The target is ribosome hibernation promoting factor.

Target sequence: MKINLSGHHVEVNDSIKEHIEEKFSKIANHFPTLIALDVIISKEHHKHQVELTTTYEGGRISATGTDEVMYPAIASAAKKLDAALKHRKGQLKANLHTKPDPTTPEIAHEKVQEMNLA

Starting minibinder sequence: PSVREMIDAGLEVAAEPSPDGLTFLRLSFRGRSHMAAAESSDSEIRAEIRRHFARLRAEVEAEEAQ

Structure prediction before any mutation:
Amino acid sequence: MKINLSGHHVEVNDSIKEHIEEKFSKIANHFPTLIALDVIISKEHHKHQVELTTTYEGGRISATGTDEVMYPAIASAAKKLDAALKHRKGQLKANLHTKPDPTTPEIAHEKVQEMNLA
Amino acid sequence: PSVREMIDAGLEVAAEPSPDGLTFLRLSFRGRSHMAAAESSDSEIRAEIRRHFARLRAEVEAEEAQ
Repeated sequence: MKINLSGHHVEVNDSIKEHIEEKFSKIANHFPTLIALDVIISKEHHKHQVELTTTYEGGRISATGTDEVMYPAIASAAKKLDAALKHRKGQLKANLHTKPDPTTPEIAHEKVQEMNLA
Repeated sequence: PSVREMIDAGLEVAAEPSPDGLTFLRLSFRGRSHMAAAESSDSEIRAEIRRHFARLRAEVEAEEAQ
């Protein structure tokens, strides 16, 4: 799995690269079909934002972690990406005999409707 | 922009909560789609939707400018 790492207003050194490679080696072992992972680390005022993007089973999957400290932000993003990959894998597995229906059950529509949109 | 303004602009959003404290988002705009995981608070869900819509919009605008 190829890792494309970029920093915006953040110094990207060998220690950060090694940390990212360690975190995502476990994900690569669970999801060996992943070809590439795009990692963007940015700093805004007092916060670090880590954004991860990959393609899994023909779908684009993203996750974002934010924390005042860089390494917790990376950990948060990795946790969310792993969860999103597991979720997508479970969807595909559950719909092997029928066309997947992207139309959300009432629960998902209710969640968006419950948000204050005003 | 608010989530309502994004939906009015053509964003399709589906949210699926999960028991591990995350909500899985599916976002579609002009034939492009993203899936993302967000913390299950309203503020985090709104932030993730806003972030990914801005990206989807920029990608569509870049292609249309070609």

Every structure and binding outcome described here comes from computation rather than experiment.

## Step 1: Binder position 46

Is phenylalanine in place of Arg46 predicted to weaken or strengthen binding?

Result: Neither; predicted binding is steady. In the binder's second helix, Arg46 rests against target Met115 and hydrogen-bonds to the backbone of target Asn116. Phenylalanine keeps only the packing, while binder Met35 picks up target Ile61. The hydrogen bond seems dispensable. The starting sequence remains the best design so far, and only improvements are carried forward.

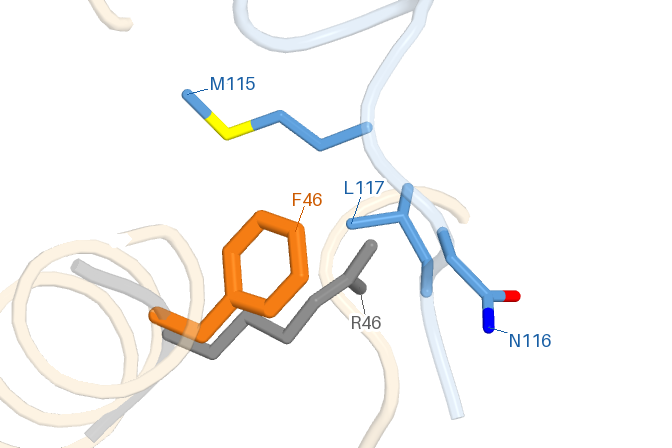
Phenylalanine (orange) in place of Arg46 (gray), with target Met115, Asn116 and Leu117 (blue). Here and below, any dashes link polar atoms that lie close in one sampled model; the description keeps to bonds found in a majority of the models.

## Step 2: Binder position 24

Would leucine in place of Phe24 make the binder better?

Result: Probably not; it looks worse. From the binder's second strand, Phe24 lies against Ala83, Ala84 and His87 on a target helix. The smaller leucine may cover that patch less well, but the variant cannot be placed reliably, so its contacts are unknown.

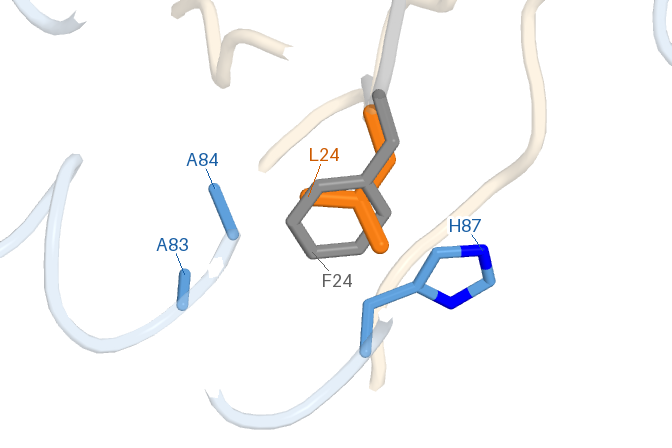
Leucine in place of Phe24, with target Ala83, Ala84 and His87.

## Step 3: Binder position 4

Does valine in place of Arg4 represent an improvement in predicted binding?

Result: No; modelled binding is neither better nor worse. Both side chains meet target Leu117 from the binder's first helix, suggesting that this contact needs no charge. Elsewhere, binder Arg51 gains a hydrogen bond to target Gln49, while packing against target Ile107 and Met115 is reduced.

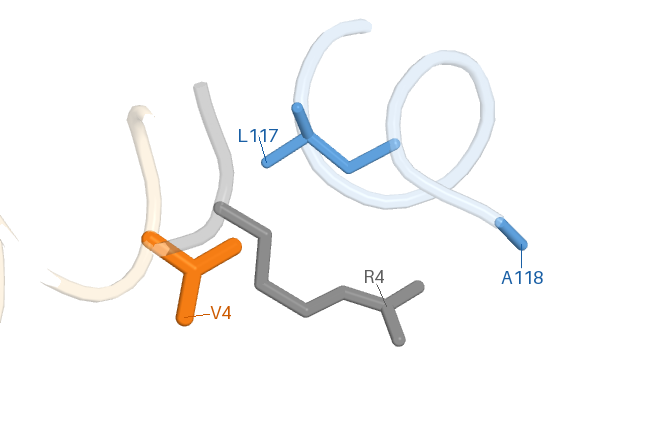
Valine in place of Arg4, with target Leu117 and Ala118.

## Step 4: Binder position 48

How would you characterise the predicted outcome of leucine in place of Glu48?

Result: Unchanged binding is expected. Glu48, in the binder's second helix, only grazes target Thr64, and leucine does the same. A hydrophobic side chain probably finds too little surface to bury here.

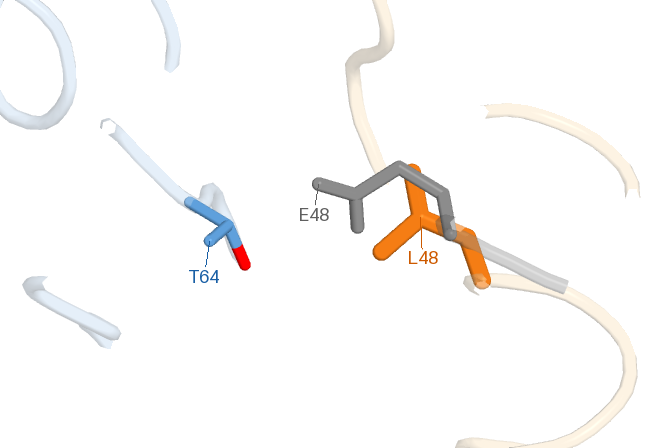
Leucine in place of Glu48, with target Thr64.

## Step 5: Binder position 48

Say the binder has aspartate in place of Glu48. Gain, loss, or no real change in predicted binding?

Result: No real change is predicted. The shorter acid makes no lasting contact with the target. Among other shifts, binder Glu16 gains a hydrogen bond to target Gln91 and binder Glu39 stops packing against target Lys80. With two different replacements tolerated, position 48 appears to contribute little.

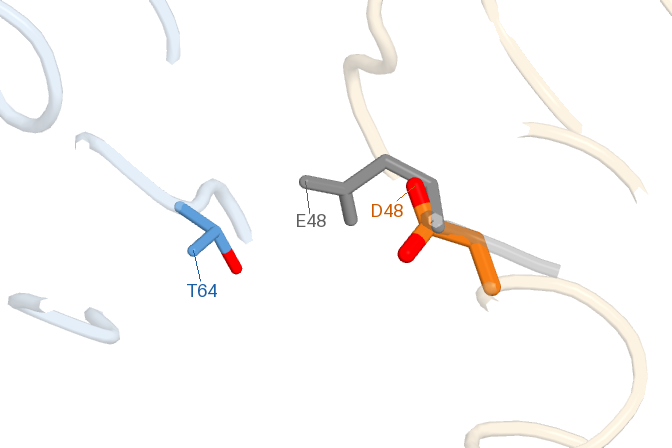
Aspartate in place of Glu48, with target Thr64.

## Step 6: Binder position 13

Does glutamate in place of Val13 weaken or strengthen modelled binding?

Result: It weakens predicted binding greatly. Val13, on the binder's first strand, makes a hydrophobic contact with target Val112. Burying a charge there would be costly, which may explain the drop, although the variant yields no trustworthy arrangement to check this against.

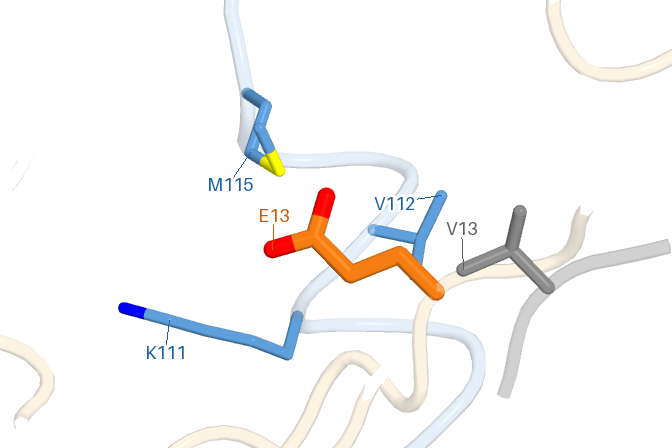
Glutamate in place of Val13, laid onto the earlier design's pose, with target Lys111, Val112 and Met115.

## Step 7: Binder position 52

Would arginine in place of His52 make the binder better?

Result: Probably, yes, and by a large margin. His52, in the binder's second helix, hardly reaches Glu51 and Ser62 on the target's strands. Arginine packs against both, forming a salt bridge with Glu51 and a hydrogen bond to Ser62. Its length and positive charge likely account for the gain, despite binder Pro17 losing contact with target Ile107. This variant becomes the best design so far.

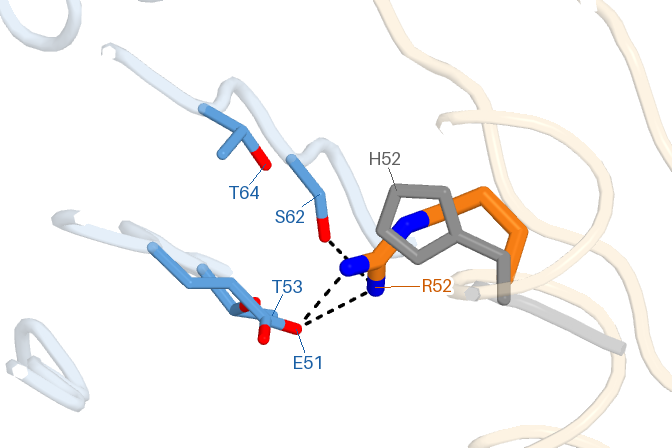
Arginine in place of His52, with target Glu51, Thr53, Ser62 and Thr64.

## Step 8: Binder position 36

Is serine in place of Ala36 a predicted improvement on the design carrying Arg52?

Result: No; computed binding is about level. On the binder's third strand, serine sits more closely against target Ser62 than alanine does, but neighbouring Ala37 loses its backbone hydrogen bond to that residue. Binder Ala15 gains one with target Ala108, so the shifts may cancel out.

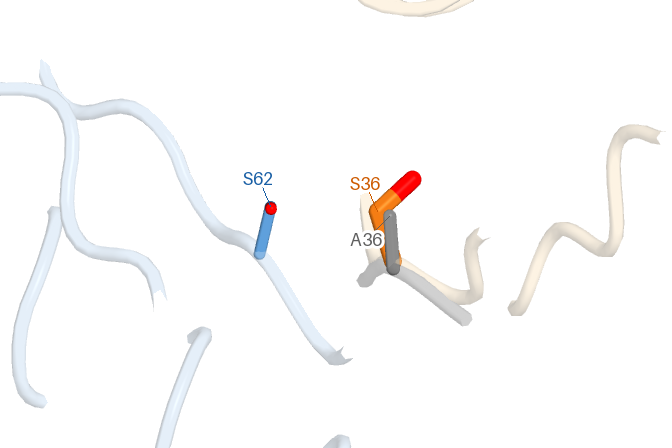
Serine in place of Ala36, with target Ser62.

## Step 9: Binder position 13

What binding outcome would you expect from phenylalanine in place of Val13?

Result: Unchanged binding is predicted. The ring settles against target Met115, whereas valine meets target Val112, trading one hydrophobic partner for another. Taken with the glutamate variant, this suggests that nonpolar character matters more here than exact size.

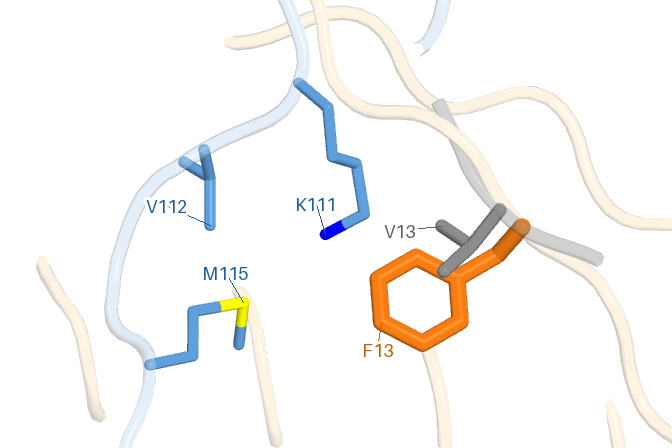
Phenylalanine in place of Val13, with target Lys111, Val112 and Met115.

## Step 10: Binder position 24

Say the binder, now carrying Arg52, has leucine in place of Phe24. Gain, loss, or no real change?

Result: A predicted loss. Leucine retains the contact with target His87 but gives up target Ala83 and Ala84. Added packing by binder Glu16 and Leu22 does not make up the difference. The mutation fares worse in both backgrounds, so the broad ring seems better suited to spanning this helix face.

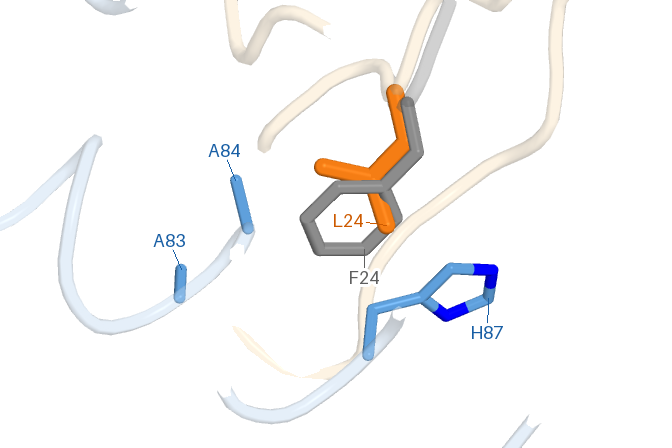
Leucine in place of Phe24, with target Ala83, Ala84 and His87.

## Step 11: Binder position 18

Is leucine in place of Ser18 expected to weaken or strengthen binding?

Result: It strengthens predicted binding. Ser18, on the binder's first strand, has no consistent partner, whereas leucine reaches target His87. Binder Glu16 also gains a hydrogen bond to target Gln91, though binder Phe24 slips off target Ala83. The larger nonpolar side chain plausibly covers more of the target helix. Leu18 joins Arg52 in the best design so far.

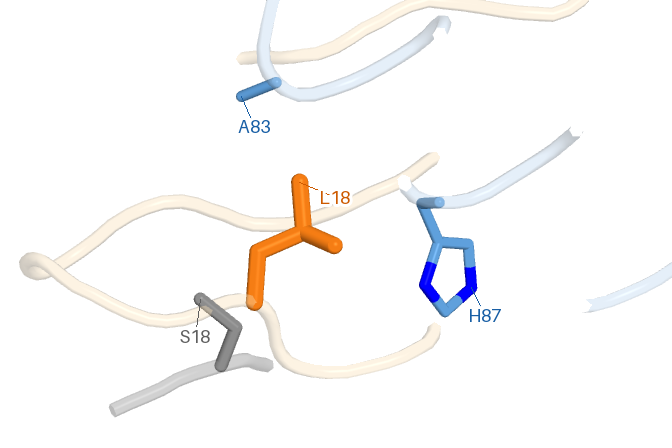
Leucine in place of Ser18, with target Ala83 and His87.

## Step 12: Binder position 59

Would proline in place of Glu59 make the binder better?

Result: Probably not; the prediction is worse. Glu59 only brushes target Arg60 in this design, and proline has no stable target contact. So faint a contact explains little. A likelier cause is that proline, lacking a backbone amide hydrogen, disturbs the binder's second helix.

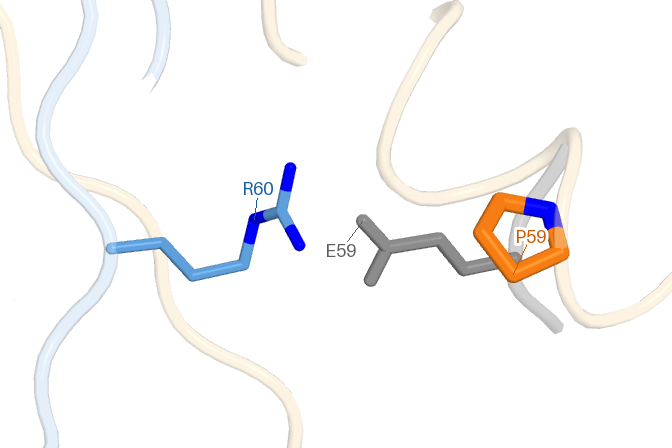
Proline in place of Glu59, with target Arg60.

## Step 13: Binder position 2

Does threonine in place of Ser2 improve computed binding?

Result: No; it is predicted to be no better and no worse. In the binder's opening loop, Ser2 hydrogen-bonds to the backbone of target Leu117 and touches target Ala118. Threonine holds neither contact, and binder Val3 and Arg46 also lose contacts with the target's tail. That tail may be too flexible for these to matter much.

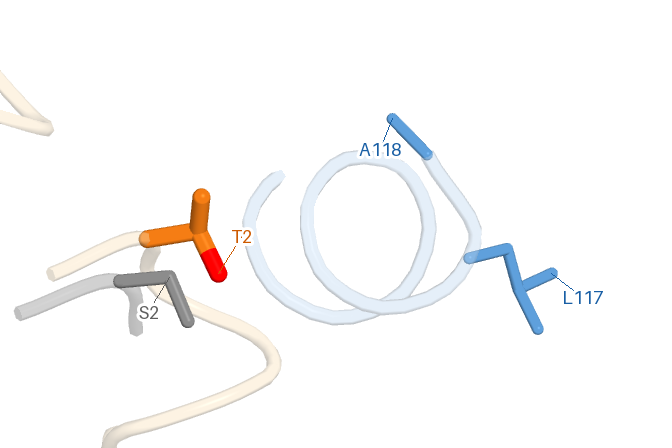
Threonine in place of Ser2, with target Leu117 and Ala118.

## Step 14: Binder position 51

How would you describe the modelled outcome of valine in place of Arg51?

Result: Impaired binding is predicted. From the binder's second helix, Arg51 lies against target Thr64 and hydrogen-bonds to it. Valine does neither, merely skimming target Glu51. Binder Ala37 also loses its backbone bond to target Ser62, while binder Arg4 gains bonds to target Asn116. Valine's short reach and poor fit to helices could both contribute.

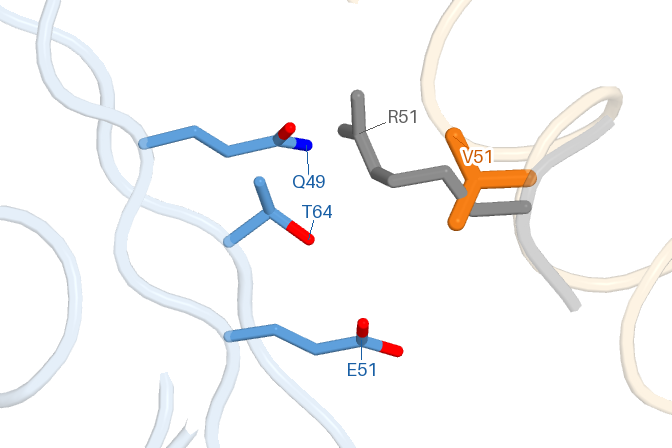
Valine in place of Arg51, with target Gln49, Glu51 and Thr64.

## Step 15: Binder position 55

Suppose the binder has glutamate in place of Arg55. Gain, loss, or no real change?

Result: A predicted gain. The local contacts do not explain it: in the binder's second helix, a salt bridge to target Glu51 gives way to two negative charges close together. Elsewhere, binder Glu16 gains packing with target His87, and binder Leu18 with target Ala83. Glutamate might also ease repulsion near binder Arg51 and Arg52, though that is conjecture. Glu55 is carried forward with Leu18 and Arg52.

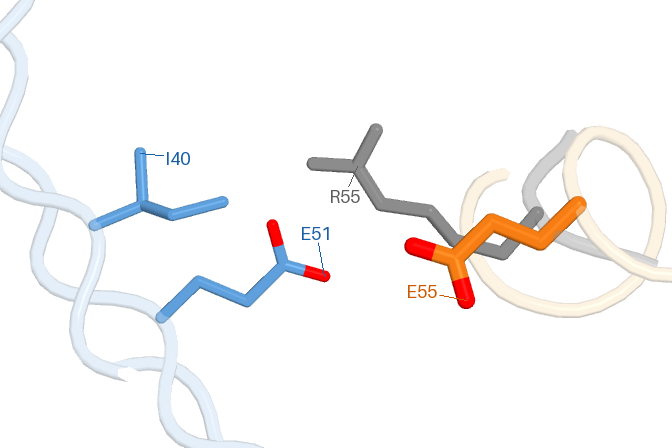
Glutamate in place of Arg55, with target Ile40 and Glu51.

## Step 16: Binder position 34

Does asparagine in place of His34 weaken or strengthen predicted binding?

Result: Neither; the prediction holds steady. On the binder's third strand, His34 contacts target Arg60 and Ile61 and hydrogen-bonds to target Ser62. Asparagine keeps only Arg60, and binder Ala37 loses its backbone bond to Ser62. These losses are either cheap or offset, perhaps by a new bond from binder Arg46 to the backbone of target Ala118.

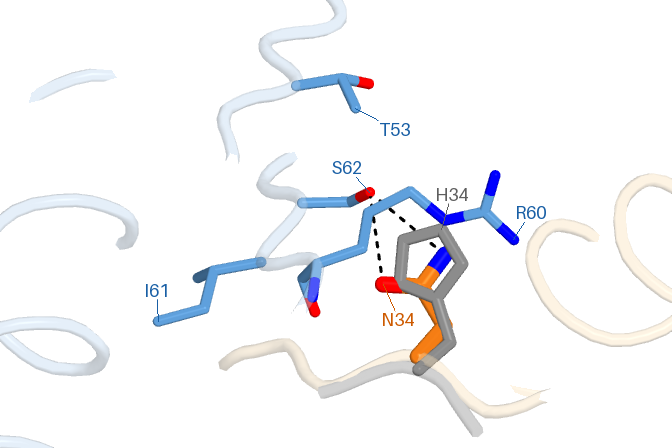
Asparagine in place of His34, with target Arg60, Ile61 and Ser62.

## Step 17: Binder position 15

Would serine in place of Ala15 make the binder better?

Result: Probably not; it looks unchanged. Ala15, on the binder's first strand, nestles against target Ala108. Serine instead hydrogen-bonds to that residue's backbone through both its own backbone and its hydroxyl. Such bonds replace bonds to water, which may leave little net benefit.

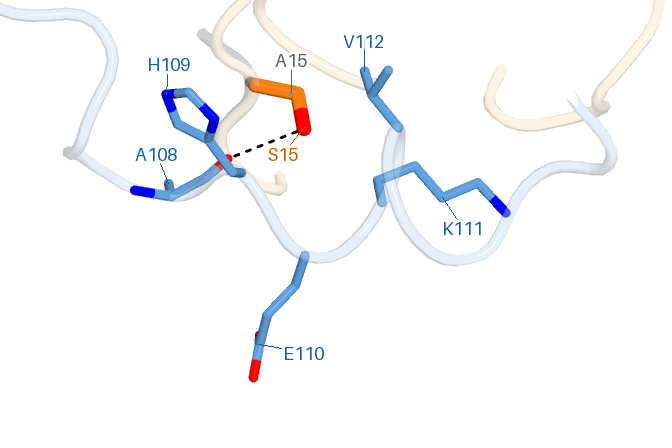
Serine in place of Ala15, with target residues Ala108 through Val112.

## Step 18: Binder position 56

Does phenylalanine in place of Leu56 represent an improvement in modelled binding?

Result: No; expected binding is much the same. Either side chain makes only glancing contact with target Arg60 from the binder's second helix, so the ring seems to add nothing useful. Binder Glu16 and Arg52 lose some packing, without evident cost.

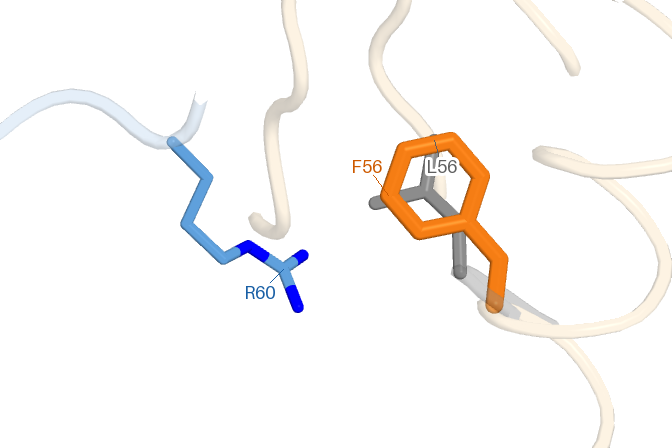
Phenylalanine in place of Leu56, with target Arg60.

## The overall best design

The best design has leucine in place of Ser18, arginine in place of His52 and glutamate in place of Arg55. It is predicted to bind far better than the starting sequence, and its interface is modelled with confidence.

Final sequence: PSVREMIDAGLEVAAEPLPDGLTFLRLSFRGRSHMAAAESSDSEIRAEIRRRFAELRAEVEAEEAQ

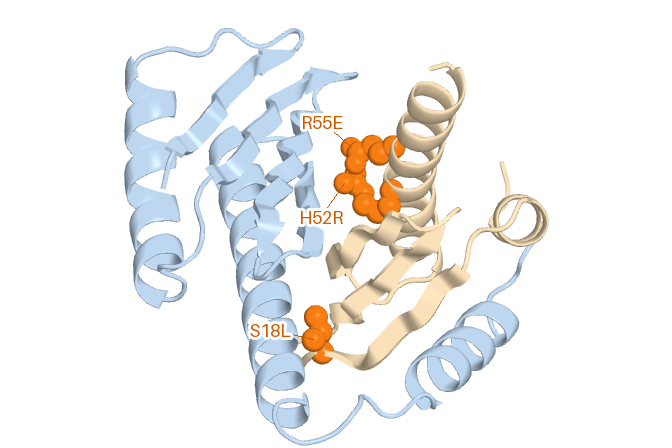
The final complex, with the target pale blue, the binder pale orange and the side chains that differ from the start as orange spheres.

## What this target wants from a binder

The predictions most clearly favor a long, positive side chain at binder position 52, where arginine engages target Glu51 and Ser62. They also prefer arginine to valine at binder position 51, facing target Thr64, and glutamate to arginine at 55, for less certain reasons. Alongside, binder Met35 and Ala37 pair backbone to backbone with the target strand bearing Arg60 and Ser62, although neither binder residue is varied here.

On the target helix running through Ala83, Ala84 and His87, the predictions favor generous nonpolar cover from binder Phe24 and Leu18. Binder position 13, near target Val112 and Met115, accepts either valine or phenylalanine. The replacements tried at binder positions 2, 4, 15, 34, 36, 46, 48 and 56 make little predicted difference, even when hydrogen bonds come or go. The changes to avoid, according to the predictions, are a negative charge at 13, a smaller side chain such as leucine at 24, a short branched one at 51, and proline in the helix at 59.